Shaping a minibinder for a pentapeptide repeat protein

The starting design is a helical minibinder of 82 residues that lays its first helix across a mostly loop-built patch of a pentapeptide repeat-containing protein from Vampirovibrio. Every structure and binding effect here is computed, and none comes from experiment.

Target sequence: MADSHALNLIQEERYLEFNNYVDNAGGVVDLTGAHLRAYDLRKFKLQKADLSGAYLRSADLRSLDLSLARLDGASMKEAKVSGVLFPRYLSAQEIQLSLTFGTRLRADLQLMSLE

Starting binder: QSLSREERLDRGLRLAIRMYDRYIQGSLSREEIAEKARRRLSPEDRQLLADYYREKEASRESLSPEDREILEAVKFLLEALQ

Here is the predicted structure of the unmutated complex.
């Protein structure tokens, strides 16, 4: 159910247009299930993106602030993640498993229960 | 501004993977991919990919499945550029 326009802008590397588009939507963008293998995502505003179930194998995410993004169900085998701020509902162990083996990220319900 | 040889190769391999995925998905034709690749890959970049392909093809039977996928993507891109 990804926003096909937003996804196309990423695939065409049109980050200025993407960022303006996202700014006009209050920072939110639907990238659920997006196929983003091997894309350099560093110039795209993804802070509040819904990347649930996205395929991020070998994607370059370095230094992105994803703390407000949704990443449950995404997989990121061999992604570049140095300096990434991950959502706090993802344990370091889940992140490491996904980076190493490509497992789908699972939310830690205990970390989410303090609403 | 000045990328190392290894960084140039990495960028080329990533481009090959992305273009091959889009070709398989049917979102870009071979001709569209060739045009995009010509704009992004210098002759030096293409030579690096060709050298990579030649080296890895010589040892294809010892490659991991993942490396074989990359090799096929590189082959596709180089053929599209011919």
């Amino acid at each position: 159910m990804a926003d096909s326009h937003a996804l196309n802008l990423i695939q065409e590397e049109r980050y200025l247009e993407f960022n303006n588009y996202v700014d006009n939507a209050g920072g939110v963008v639907d990238l659920t299930g997006a196929h983003l293998r091997a894309y350099d995502l560093r110039k795209f505003k993804l802070q509040k993106a819904d990347l649930s179930g996205a395929y991020l194998r070998s994607a370059d995410l370095r230094s992105l602030d994803l703390s407000l993004a949704r990443l449950d169900g995404a997989s990121m085998k061999e992604a570049k993640v140095s300096g990434v701020l991950f959502p706090r509902y993802l344990s370091a162990q889940e992140i490491q498993l996904s980076l190493t083996f490509g497992t789908r990220l699972r939310a830690d319900l205990q970390l989410m229960s303090l609403e | 501004q000045s990328l190392s040889r290894e960084e140039r190769l990495d960028r080329g391999l990533r481009l090959a993977i992305r273009m091959y995925d889009r070709y398989i998905q049917g979102s870009l034709s071979r001709e569209e991919i060739a045009e995009k690749a010509r704009r992004r890959l210098s002759p030096e970049d293409r030579q690096l990919l060709a050298d990579y392909y030649r080296e890895k093809e010589a040892s294809r039977e010892s490659l991991s499945p993942e490396d074989r996928e990359i090799l096929e993507a590189v082959k596709f891109l180089l053929e599209a550029l011919q």

Residues belong to the binder unless marked as the target's. On helix 1, R14, I17 and R18 gather around target A38, while D10 pairs with target K80. R18 and R22, joined by K36 and R40 of helix 2, form salt bridges with the target's acidic pair, E12 and E13. From helix 4, E66 reaches target R57 and E69 reaches target R37. This design is the first baseline, and each variant is made from the baseline of the moment.

What happens with D to N at position 21 and R to Q at position 40?

Prediction: The pair is expected to reduce affinity. Position 21 only grazes target R37 either way, but neutral Q40 gives up the salt bridge to target E13, which seems the likelier cost.

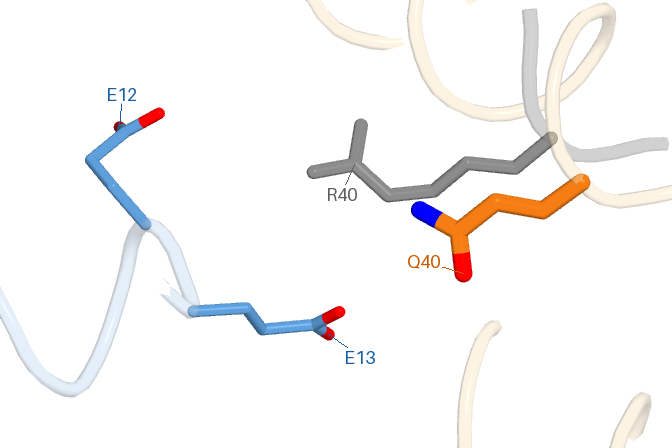
R to Q at position 40 beside target E12 and E13, with the old side chain gray, the new one orange and target residues blue. Dashes in these pictures mark polar contacts in a single prediction; the text follows the consensus of the predictions, so the two can differ.

How about I to T at position 17, R to S at position 18 and R to Y at position 22?

Prediction: Computed affinity falls sharply, and no reliable bound arrangement emerges. Helix 1 loses the isoleucine resting on target R37 and A38 and both arginines facing the acidic pair, so blame cannot be divided.

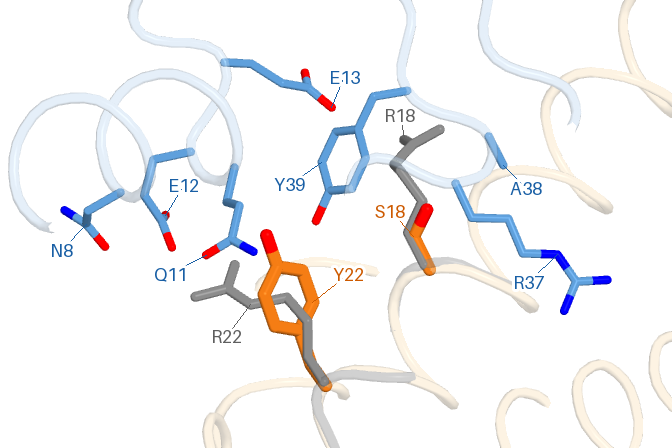
R to Y at position 22 and R to S at position 18, overlaid on the baseline pose near target Q11, E12, E13 and Y39.

What follows from I to N at position 17, R to V at position 18 and E to Q at position 66?

Prediction: This is predicted to impair binding severely, leaving the binder's placement uncertain. N17 is polar where isoleucine offers a nonpolar surface, and neither V18 nor Q66 has the charge for the former bridges to target E13 and R57.

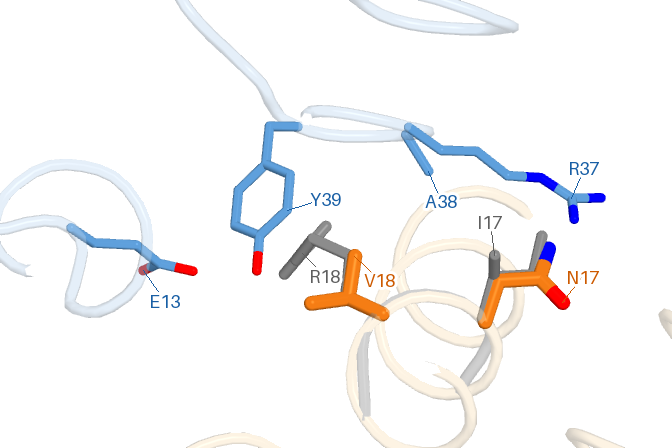
R to V at position 18 and I to N at position 17, overlaid on the baseline pose near target E13, R37, A38 and Y39.

And R to W at position 14 with R to N at position 18?

Prediction: Expected affinity drops steeply, with no dependable docking. The baseline arginines both lie against target A38 and hydrogen-bond to the target backbone, R14 at target S58 and R18 at target A38. A bulky ring and a short amide probably cannot reproduce that fit.

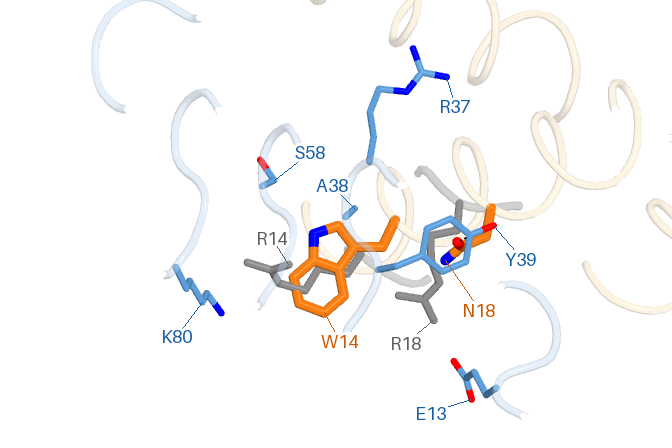
R to W at position 14 and R to N at position 18, with target E13, A38, Y39, S58 and K80.

What do S to E at position 27 and I to T at position 70 do?

Prediction: They are expected to enhance affinity, and both enter the baseline. Loop residue E27 brushes target Q11, where serine has no steady contact, and position 70 on helix 4 stays off the interface. D21 gains a salt bridge to target R37, so the benefit may be indirect.

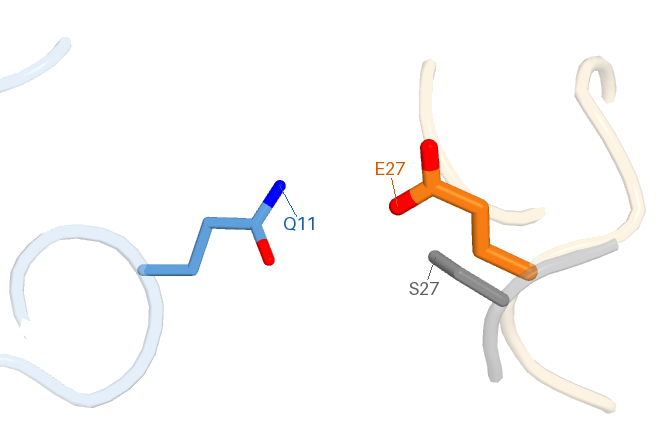
S to E at position 27 near target Q11.

Where do Q to F at position 25 and E to Y at position 66 lead?

Prediction: Modelled affinity falls a long way. Yet F25 settles against target H35, Y66 leans on target R57 and hydrogen-bonds to target S58, and E27 gains a hydrogen bond to target Q11. The baseline's E66 now pairs with target K77, and losing that charge beside a basic patch may outweigh the additions.

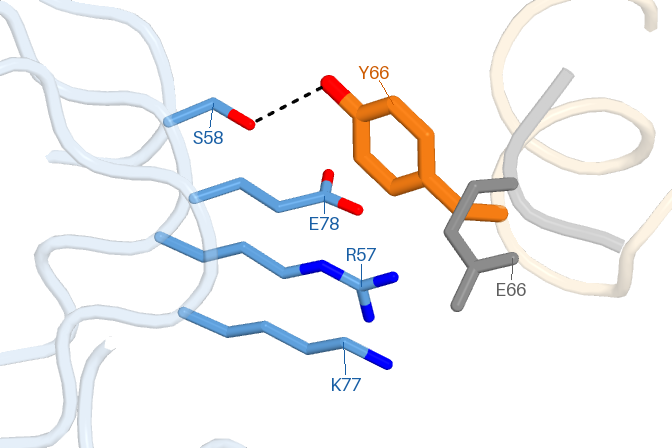
E to Y at position 66 among target R57, S58, K77 and E78.

What about E to I at position 27 with R to T at position 40?

Prediction: The variant is expected to reduce affinity greatly, and its pose is unresolved. Threonine cannot keep the salt bridge from R40 to target E13, and isoleucine replaces a polar residue near target Q11. Either could contribute.

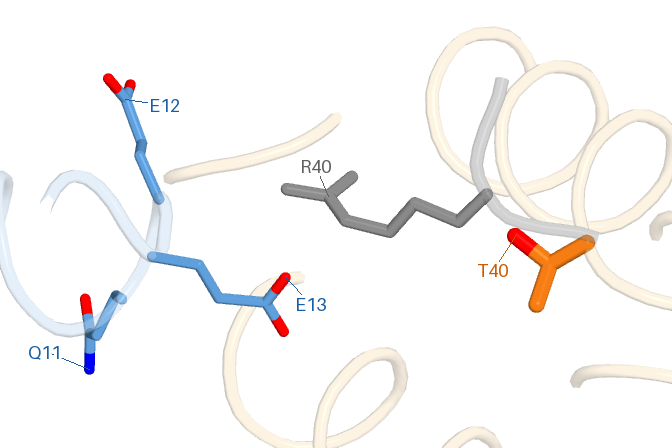
R to T at position 40 with target Q11, E12 and E13.

How does the binder take R to E at position 18, R to V at position 39 and R to H at position 40?

Prediction: Binding is predicted to be badly impaired, with no trustworthy complex. R39 only skims target E12, but R18 and R40 both pair with target E13. Removing those charges and adding an acid plausibly turns attraction into repulsion.

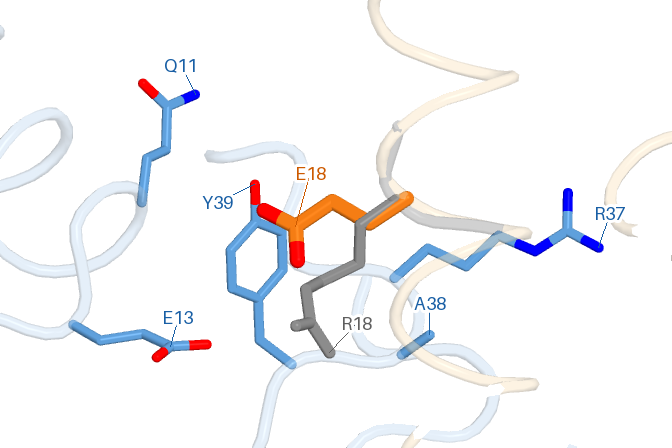
R to E at position 18, overlaid on the baseline pose near target E13, A38 and Y39.

What comes of E to M at position 27, K to G at position 36 and R to G at position 39?

Prediction: Computed affinity plunges, and the binder finds no clear seat. The side chains that bridge to target E12 (K36) or lightly touch the target (E27 and R39) are gone. Two glycines may also loosen helix 2.

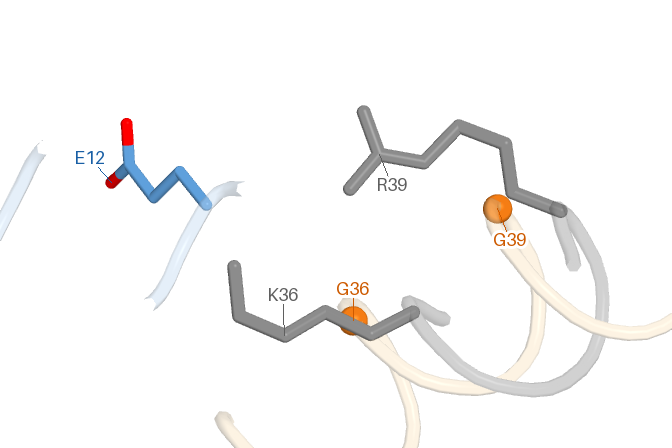
K to G at position 36 and R to G at position 39 near target E12.

And K to M at position 36 alone?

Prediction: This mutation is predicted to impair binding. Methionine is similar in length but uncharged, and the salt bridge to target E12 dwindles to a glancing contact. That points to the charge as lysine's useful feature.

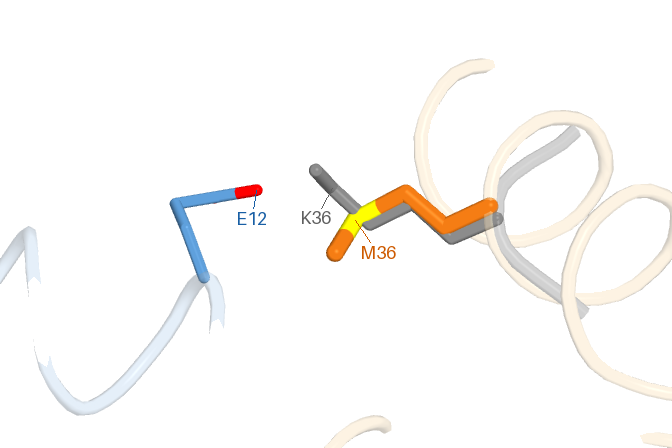
K to M at position 36 beside target E12.

What results from Q to L at position 25, R to K at position 38 and S to R at position 59?

Prediction: Predicted affinity rises, and all three mutations carry forward. L25 on helix 1 rests against target H35, which glutamine hardly reaches, and E27 gains a hydrogen bond to target Q11. Positions 38 and 59 make no steady target contact before or after. Nonpolar packing is a plausible cause, but leucine is not tested alone, and F25 meets the same ring in a variant that fares poorly.

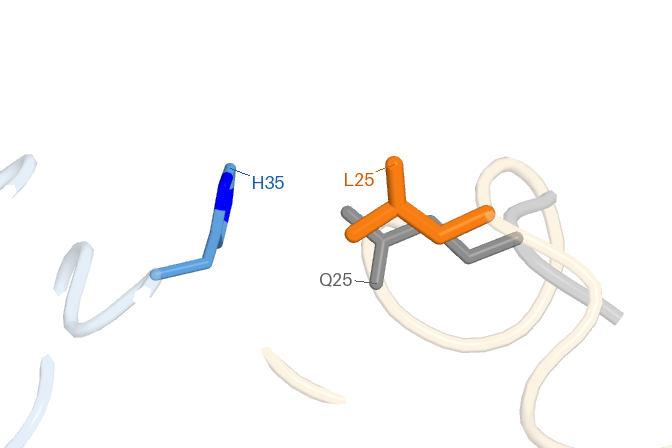
Q to L at position 25 beside target H35.

What does R to K at position 22 do?

Prediction: It is expected to reduce affinity sharply. R22 lies against target Q11, hydrogen-bonds to it and bridges to target E12, whereas K22 merely grazes target Q11 and Y39. E27 also loses its hydrogen bond. With charge unchanged, arginine's reach and broad hydrogen-bonding head appear to matter.

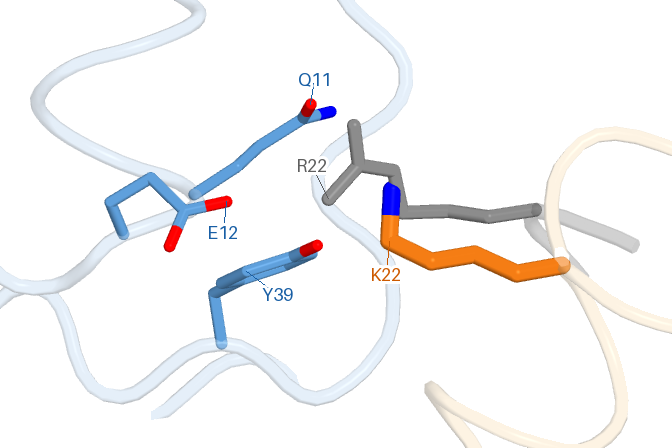
R to K at position 22 with target Q11, E12 and Y39.

How do D to N at position 21, E to D at position 66 and E to D at position 69 fare?

Prediction: Modelled affinity falls heavily. In this baseline D21 engages target H35, by packing and a hydrogen bond, and bridges to target R37, while N21 only brushes the latter. D69 loses the bridges to target R37 and R57, perhaps because it is too short. D66 pairs with target R57 as well as target K77, so the other two mutations look more responsible.

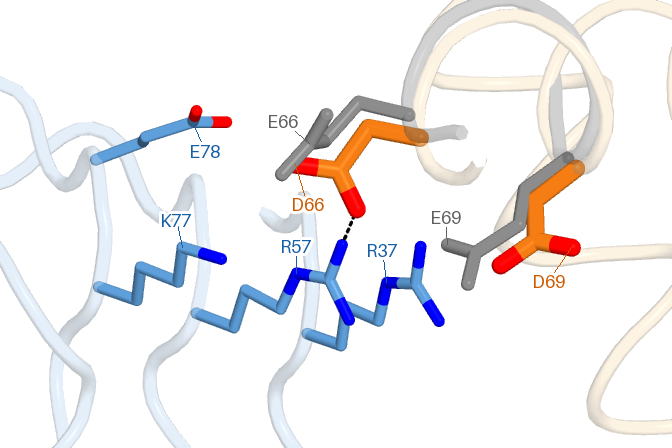
E to D at positions 66 and 69 among target R37, R57, K77 and E78.

What about Y to Q at position 20?

Prediction: The mutation is predicted to improve binding and joins the baseline. Neither side chain at this helix 1 position steadily touches the target, and R40 loses its bridge to target E13, now pairing with target E12. The contacts do not explain the gain.

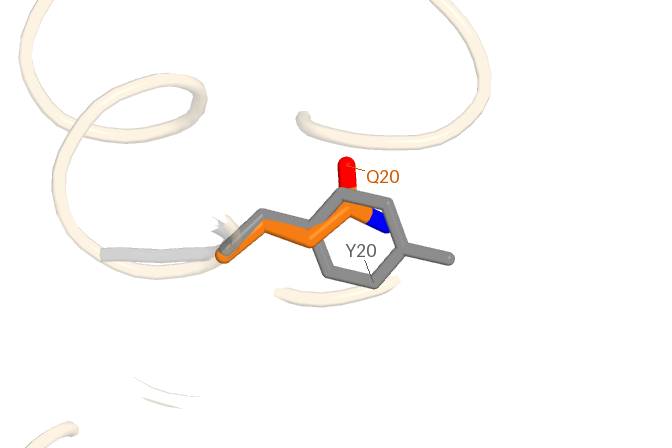
Y to Q at position 20, with no target residue close enough to draw.

What follows from R to E at position 40?

Prediction: Expected affinity falls. A salt bridge to target E12 gives way to an acid near target E13, which probably repels it. R14 also loses a hydrogen bond to the backbone of target A38.

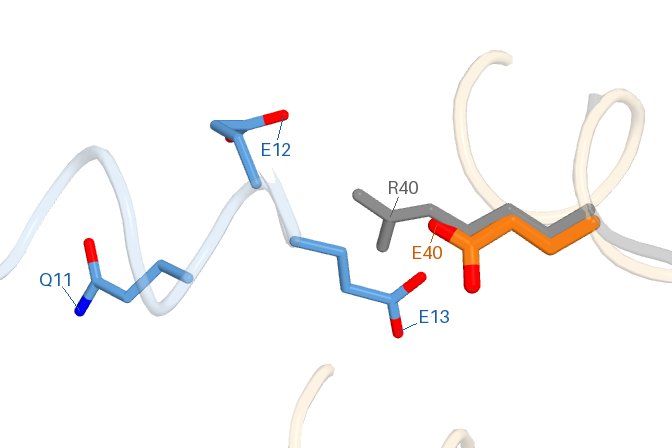
R to E at position 40 near target Q11, E12 and E13.

And R to L at position 18?

Prediction: This is predicted to impair binding drastically, with no credible placement on the target. Leucine might supply packing against target A38 and Y39, but its side chain can neither bridge to target E13 nor hydrogen-bond to the backbone of target A38. Arginine apparently suits this spot by doing all three jobs.

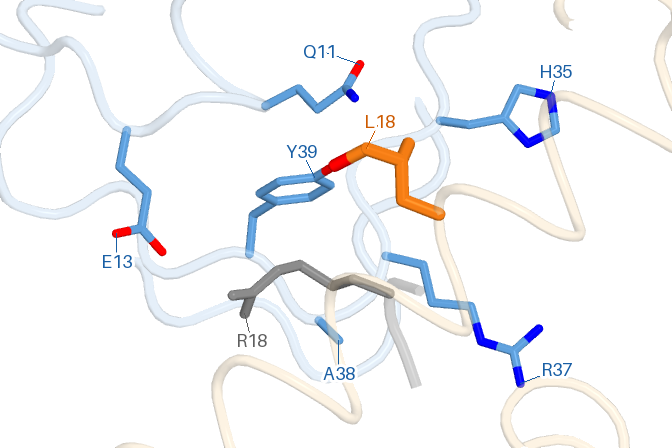
R to L at position 18, overlaid on the baseline pose near target E13, A38 and Y39.

The best design is the baseline carrying Q20, L25, E27, K38, R59 and T70. Its interface is modelled with confidence, and its predicted affinity is far above that of the start.

Final binder: QSLSREERLDRGLRLAIRMQDRYILGELSREEIAEKAKRRLSPEDRQLLADYYREKEARRESLSPEDRETLEAVKFLLEALQ

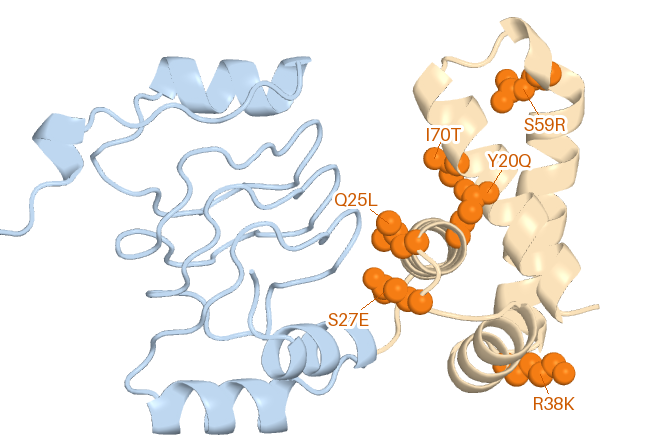
The final complex, with the target pale blue, the binder pale orange and side chains that differ from the start as orange spheres.

What, then, does this target want? The predictions favor positive charge facing target E12 and E13: arginine specifically at positions 18 and 22, supported by K36 and R40. Single mutations back each of these choices. With less certainty, because the evidence comes from combined mutations, they favor acids facing target R37, R57 and K77, namely D21, E66 and a full-length glutamate at position 69.

The favored design also keeps R14 and I17 against target A38, nonpolar L25 on target H35, E27 hydrogen-bonded to target Q11 and the untested D10 paired with target K80. Q20 helps for reasons unseen. The predictions argue against neutralizing or reversing the charges facing the acidic pair, treating lysine as equivalent to arginine at position 22, or assuming that added aromatic packing repays a lost salt bridge.